Side-chain changes in a nanobody against a tail fiber assembly protein

The starting design was a nanobody modelled with all three of its binding loops, the CDRs, against a largely helical surface of a tail fiber assembly protein from Enterobacterales.

Target sequence: ELVADAEQKKQSLIDAAMVNISVIQFKLQAGRKLTQEETTRLNVVLDYIDAVTATDTSIAPDVIWPELPEA

Starting nanobody: QVQLVETGGGLVQPGGSLRLSCTASGFAFNFYNMNWVRQAPGKGLEWLSGITAFIGTTYYADSVKGRFTISRDNAKNTLYLQMNSLQPDDTAVYFCAKEKYFTEEFSPVFENFIWGQGTQVTVSS

Modelled complex:
């Protein structure tokens, strides 16, 4: 149940990160070119998503979550 | 953690076909260019094919053009390689590879790959 709570938090962090880059995602799906600033931001957020995804929830409640750098 | 698991390898007769699958987890699959690479016994790595994120533009080495087809299914987080007209020289371990970073340009460099463990393909009578 503590592990289940940590898994729920993992998913909520990923969902919020996806919202953070939703405009960039729409541009990519439409085949539009990103600016260098947008590309850099996307890679920062993708690195964060990957780090959150890789976080070990089996050690709940002692889980340490990555932080998303602000834009 | 990033995991890439290749399946579909095996023993096949010359002229035969195989379809390799690579199931991805631990990252946002649809944002990354993906690649297939093989290593024949006693040989170096040979890049075979790649496919871009989003638009899905495909690229092939001359050695496999016309025989191999790369595709991806983003809903299943899976990369595919359809291999037709297989010959003994196609015998190798086949690796799925994720590019480390999102890029819009397709310029595969082995140093920027995260690799799966590989699947053996053996083409023999």
């Amino acid at each position: 149940e503590l592990v289940a709570d940590a898994e729920q938090k993992k998913q909520s962090l990923i969902d919020a990160a996806m919202v953070n880059i939703s405009v960039i995602q729409f541009k990519l799906q439409a085949g539009r070119k990103l600016t260098q600033e947008e590309t850099t931001r996307l890679n920062v957020v993708l690195d964060y998503i990957d780090a959150v995804t890789a976080t070990d929830t089996s050690i709940a409640p002692d889980v340490i979550w990555p932080e998303l750098p602000e834009a | 953690q990033v995991q890439l698991v290749e399946t579909g390898g095996g023993l096949v007769q010359p002229g035969g076909s195989l379809r390799l699958s690579c199931t991805a987890s631990g990252f946002a699959f649809n944002f990354y260019n993906m690649n297939w690479v093989r290593q024949a016994p006693g040989k170096g790595l040979e890049w075979l094919s790649g496919i871009t994120a989003f638009i899905g533009t495909t690229y092939y080495a001359d050695s496999v053009k016309g025989r191999f087809t790369i595709s991806r299914d983003n809903a299943k987080n899976t990369l595919y390689l359809q291999m037709n007209s297989l010959q003994p020289d196609d015998t190798a371990v086949y690796f799925c590879a994720k590019e480390k970073y999102f890029t819009e340009e397709f310029s595969p460099v082995f140093e920027n790959f995260i690799w799966g463990q590989g699947t053996q393909v053996t083409v023999s009578s």

In CDR1, Phe31 lay against target Met18, Ile21, Gln25, Leu42 and Leu46, and Tyr32 also met Leu46. Phe54 of CDR2 rested on target Leu28 and Gln29. In CDR3, Phe102 sat among target Leu28, Leu34, Thr39 and Leu42, with a backbone hydrogen bond to Asn43. Nanobody Glu104 contacted target Leu28, Lys33 and Leu34 and hydrogen-bonded to the Leu34 backbone. Numbering is sequential along each chain and follows no antibody scheme.

All structures and changes in binding were predicted by computer, and none was measured. Each trial mutated the best nanobody so far, called the parent sequence, which was replaced only when a variant improved on it.

Trial 1 introduced G26D/Y101N, and the predicted effect was neutral. In CDR1, Asp26 leaned on target Thr53, which glycine had only grazed. In CDR3, Asn101 remained as loosely engaged with target Asn43 as tyrosine had been. Neither original residue seemed to contribute much.

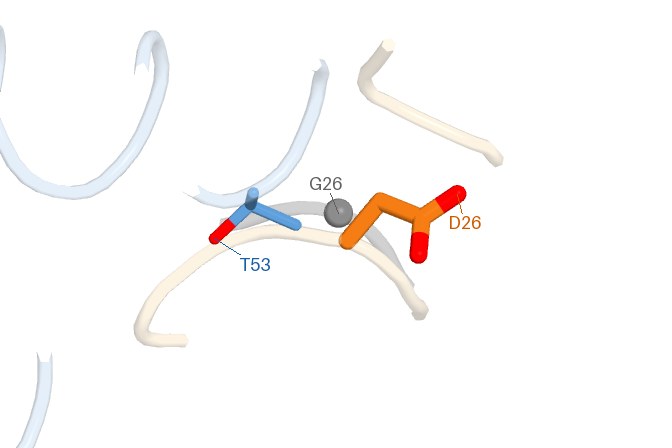
G26D beside target Thr53, with the old side chain in gray, the new one in orange and the target in blue. Only one of the repeated predictions is pictured each time, with dashes for its possible hydrogen bonds; a bond that most other predictions lack is treated as absent in the text.

In trial 2, A28L/F31R had a strongly negative predicted effect. The variant could not be placed reliably on the target. Nanobody Phe31 had covered a mostly hydrophobic patch, where burying a charged arginine would probably be costly, although the larger side chain at position 28 may also have interfered.

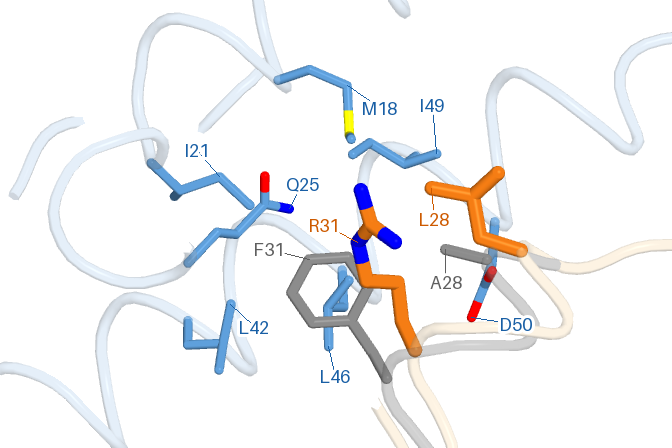
F31R and A28L with target Met18, Ile21, Gln25, Leu42, Leu46, Ile49 and Asp50.

The predicted effect of trial 3, N30P/Y32D, was negative, and no dependable binding pose emerged. Aspartate would be a poor substitute for the aromatic ring against target Leu46. Proline replaced a residue that only brushed target Gln25, but it could have distorted CDR1.

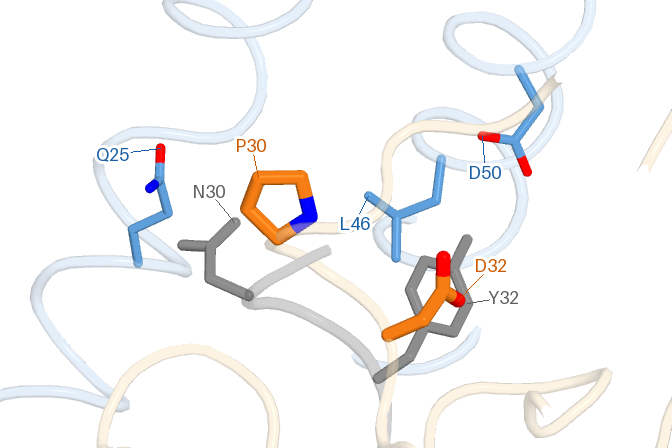
Y32D and N30P with target Gln25, Leu46 and Asp50.

Trial 4 combined Y32L/F102Q, also with a negative predicted effect and an uncertain pose. Both mutations removed interface rings. Leucine preserved hydrophobic character opposite target Leu46, whereas polar glutamine seemed ill suited to the target leucines around nanobody position 102.

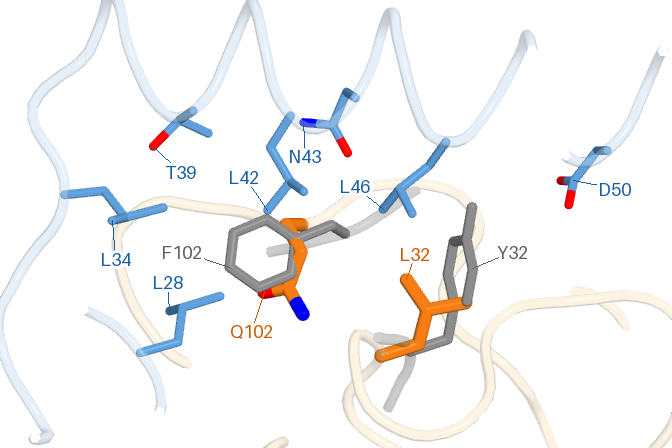
F102Q and Y32L with target Leu28, Leu34, Leu42 and Leu46.

For G26M/F102N in trial 5, the predicted effect was again negative. With no reliable pose, the cause could only be inferred: asparagine was probably too small and polar to replace Phe102 among the target leucines. A contribution from methionine at the edge of the interface could not be excluded.

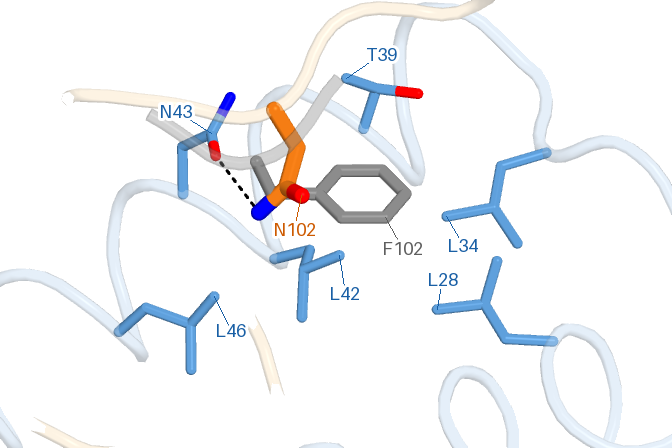
F102N with target Leu28, Leu34, Thr39 and Leu42.

Trial 6, Y32D/E104R, gave a strongly negative predicted effect and left the pose unresolved. It shared Y32D with trial 3 but fared worse, suggesting an added cost from the charge reversal in CDR3. Arginine would bring positive charge toward target Lys33 and might forfeit the hydrogen bond to the Leu34 backbone.

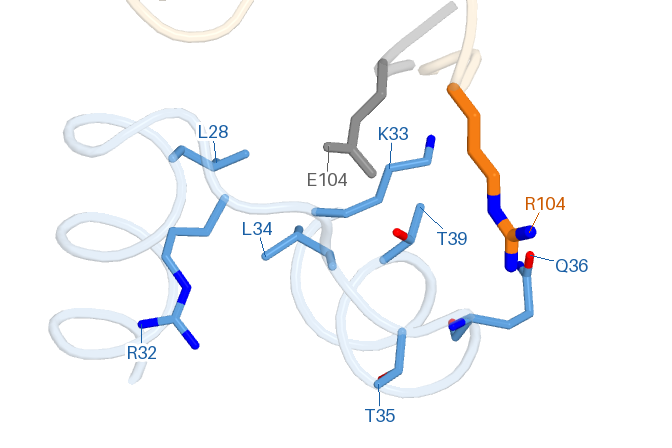
E104R, laid onto the parent's pose, with target Leu28, Arg32, Lys33 and Leu34.

Trial 7 introduced F27I/F54I, and the predicted effect was positive. In CDR1, Phe27 had only skimmed target Asp50, whereas Ile27 found a hydrophobic partner in target Ile14. In CDR2, Ile54 kept the contacts with target Leu28 and Gln29, so these did not require a ring. Either mutation could have supplied the gain, and both entered the parent sequence.

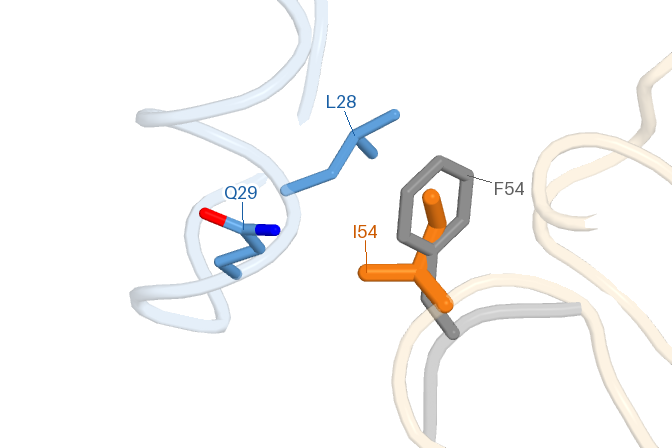
F54I with target Leu28 and Gln29.

In trial 8, I27F/I55T had a strongly negative predicted effect. The restored Phe27 lay against target Asp50 instead of Ile14, and Thr55 in CDR2 lost the contact that isoleucine had made with target Gln29. Nanobody Phe31 also lost target Gln25 and Leu42, and Ile54 lost target Gln29, suggesting that the nanobody had shifted on the helices.

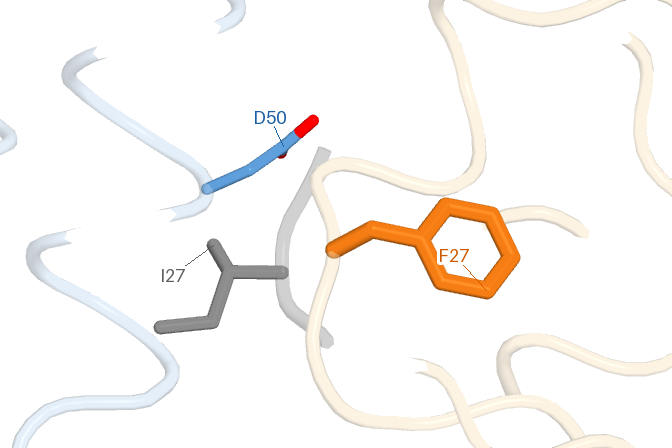
I27F near target Asp50, with the parent laid onto the new pose.

The predicted effect of I54R/F102Y in trial 9 was negative. Arg54 exchanged target Gln29 for Gly31, forming a hydrogen bond to its backbone. Tyr102 stayed among the target leucines but lost Thr39, while nanobody Glu104 parted from target Leu28. The new hydrogen bond apparently did not compensate for the disturbed packing.

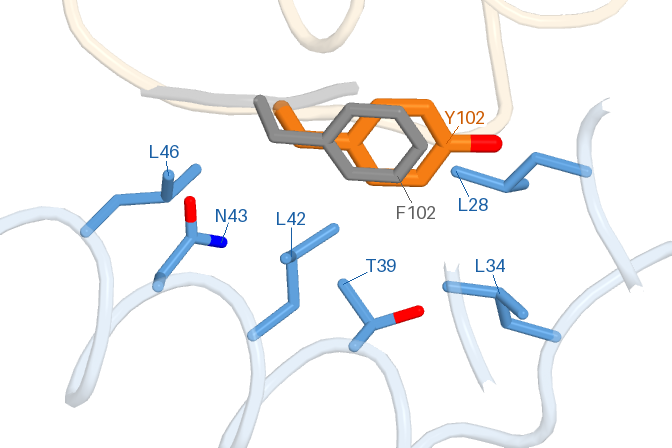
F102Y with target Leu28, Leu34, Thr39 and Leu42.

Trial 10 paired I27F/Y32F, with a positive predicted effect. Phe27 gave up target Ile14 for a glancing contact with Asp50, and Phe32 kept tyrosine's place against target Leu46. Removing a hydroxyl beside a leucine may have helped, but the contacts did not explain the gain. Since I27F also appeared in trial 8, suspicion for that loss fell on I55T. The new parent sequence differed from the start by Y32F/F54I.

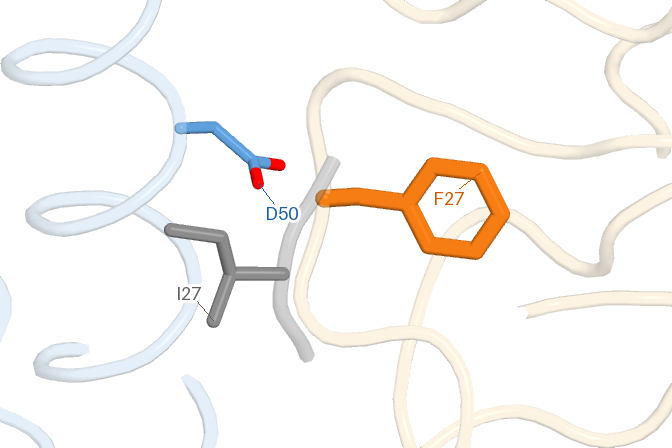
I27F and target Asp50, with the preceding parent laid onto the new pose.

For trial 11, F31Y/F102Y, the predicted effect was negative. Tyr31 lost target Met18, Tyr102 lost target Leu34, and nanobody Glu104 again separated from target Leu28. Each mutation added only a hydroxyl, suggesting that at least one of these hydrophobic sites accommodated a polar ring tip poorly.

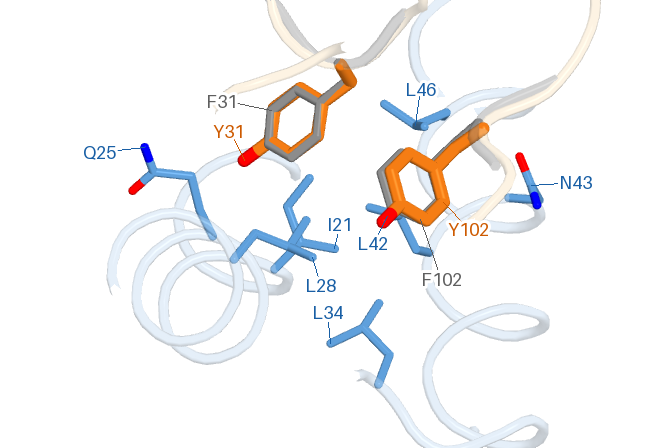
F102Y and F31Y with target Ile21, Gln25, Leu28, Leu34, Leu42 and Leu46.

Trial 12 introduced A28K/Y101R, and its predicted effect was positive. Both positions had made only marginal contact. Lys28 now reached target Met18, Leu46 and Ile49, presumably using the hydrocarbon part of its long side chain. Arg101 lay against target Asn43 and formed a salt bridge with Asp47. These additions apparently outweighed the loss of packing between nanobody Ile55 and target Gln29, and both mutations joined the parent sequence.

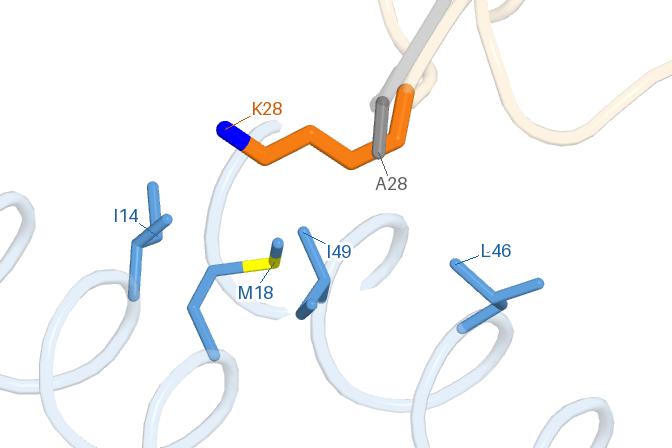
A28K with target Ile14, Met18, Leu46 and Ile49.

In trial 13, G26S/F102W produced a negative predicted effect. Ser26 remained peripheral, and Trp102 kept the contacts of phenylalanine. Elsewhere, nanobody Lys28 lost target Leu46, and Glu104 lost both target Leu28 and its hydrogen bond to Leu34. The larger ring may have fitted only by displacing other parts of the interface.

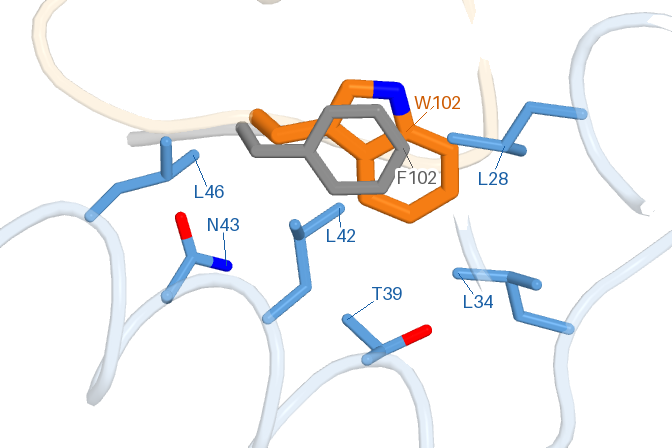
F102W with target Leu28, Leu34, Thr39 and Leu42.

Trial 14 tested G26S/F102I, whose predicted effect was strongly negative. Ile102 contacted target Leu42 and Asn43 but no longer reached Leu28, Leu34 or Thr39. Nanobody Glu104 shifted toward target Thr39 and lost its hydrogen bond, and a new salt bridge from nanobody Glu105 to target Lys33 did not rescue the design. Because trial 13 also carried G26S, the comparison showed that isoleucine was less favored than tryptophan here.

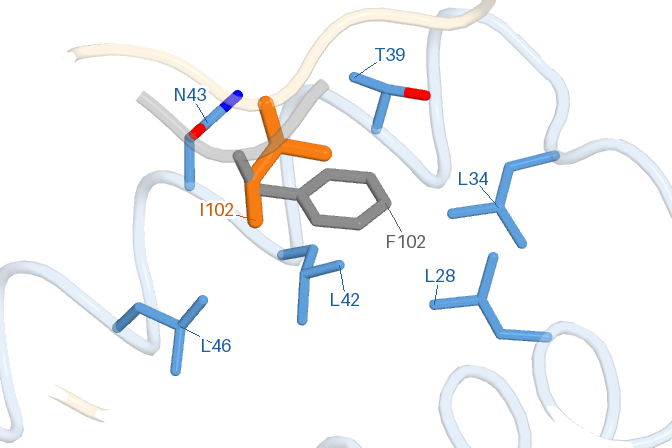
F102I with target Leu28, Leu34, Thr39, Leu42 and Asn43.

With G26H/F102L in trial 15, the predicted effect was strongly negative as well. His26 scarcely met the target. Leu102 kept the backbone hydrogen bond to target Asn43 but packed only against Leu42, and nanobody Glu104 lost target Leu28. Hydrophobicity alone thus seemed insufficient without the reach of an aromatic ring.

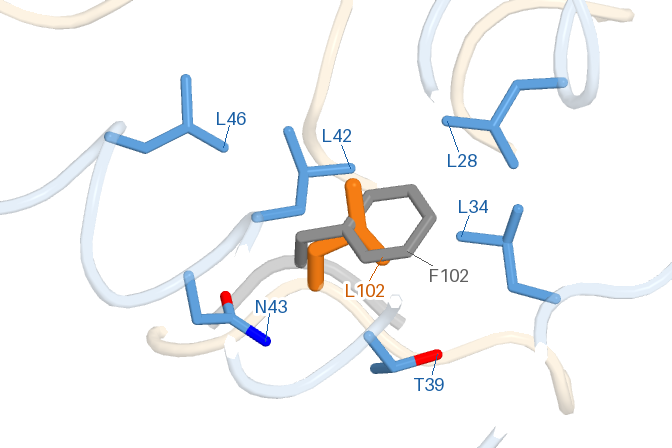
F102L with target Leu28, Leu34, Leu42 and Asn43.

Trial 16, F27L/R101L, had a strongly negative predicted effect. Leu27 grazed target Asp50 just as phenylalanine had. Leu101 retained contact with target Asn43 but could not pair with Asp47, making the lost salt bridge the likelier cause, though it was not tested alone.

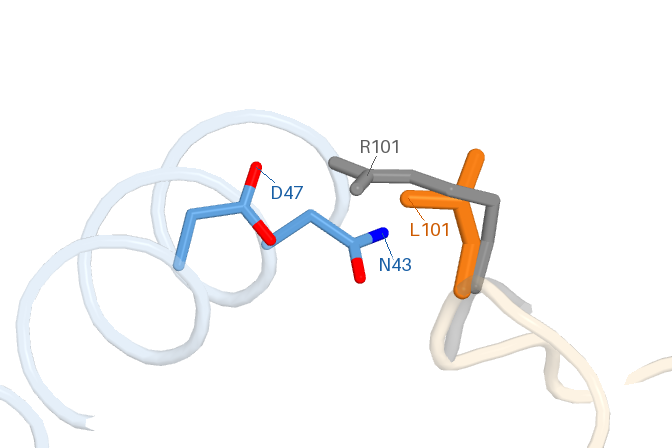
R101L with target Asn43 and Asp47.

The predicted effect of trial 17, K28A/F102Y, was negative. Ala28 was too short to maintain lysine's packing against target Met18, Leu46 and Ile49. Tyr102 preserved the contacts of phenylalanine this time, yet nanobody Glu104 lost target Leu28 and Lys33. Both mutations may have contributed.

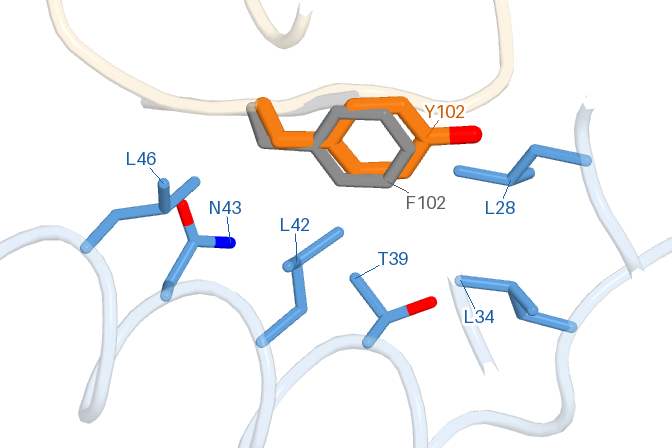
F102Y with target Leu28, Leu34, Thr39, Leu42 and Asn43.

In trial 18, F31W/I55E gave a strongly negative predicted effect. Trp31 traded target Met18 for Leu28, suggesting that the bulkier ring sat differently. Glu55 made no stable contact where isoleucine had lightly touched the target, and neighboring Ile54 lost target Gln29. The effects of added bulk in CDR1 and added charge in CDR2 could not be separated.

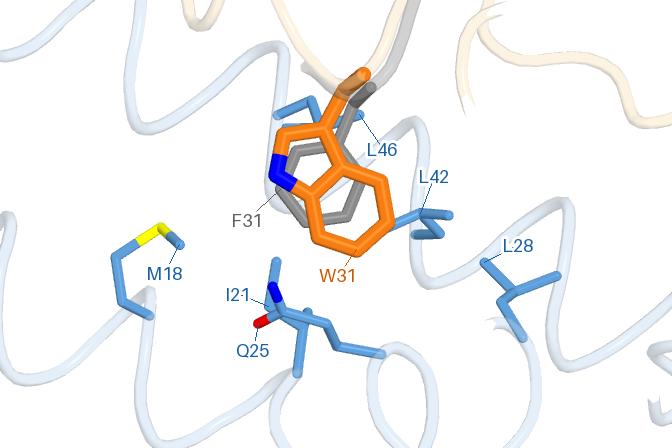
F31W with target Met18, Ile21, Gln25, Leu28, Leu42 and Leu46.

The best design overall came from trial 12 and carried A28K/Y32F/F54I/Y101R. Its interface was modelled with confidence, and its predicted binding was far better than that of the starting nanobody.

Final nanobody: QVQLVETGGGLVQPGGSLRLSCTASGFKFNFFNMNWVRQAPGKGLEWLSGITAIIGTTYYADSVKGRFTISRDNAKNTLYLQMNSLQPDDTAVYFCAKEKRFTEEFSPVFENFIWGQGTQVTVSS

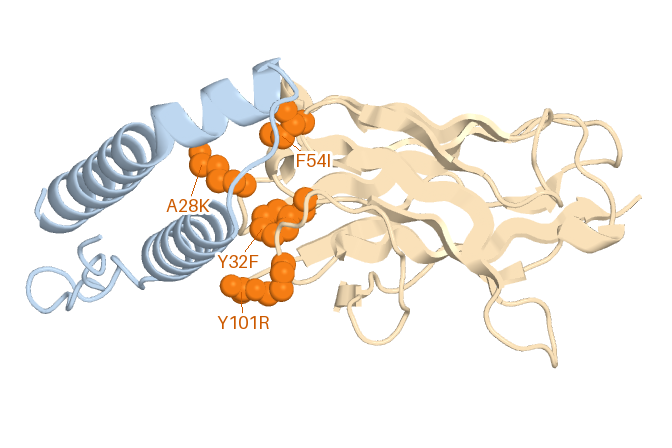
The final complex, with the target in pale blue, the nanobody in pale orange and the side chains changed by A28K/Y32F/F54I/Y101R as orange spheres.

Against this target, the predictions favor a binder built around two phenylalanines: Phe31 on the target patch of Met18, Ile21, Leu42 and Leu46, and Phe102 spanning target Leu28, Leu34, Thr39 and Leu42. Beside them, they favor Arg101 paired with target Asp47 and Glu104 hydrogen-bonded to the backbone of target Leu34. The preferred supporting residues are a long side chain such as lysine at binder position 28, phenylalanine at 32 and isoleucine at 54, although mutations came in pairs and their individual contributions remain inferred. Binder positions 26 and 27 carry little of the final interface.

The predictions disfavor designs with polar, aliphatic or larger aromatic replacements at binder position 102, where every substitution with a reliable pose also cost Glu104 its contact with target Leu28. They likewise argue against replacing Phe31, placing aspartate at 32, making 54 or 55 polar, removing the positive charge at 101 or reversing the charge at 104.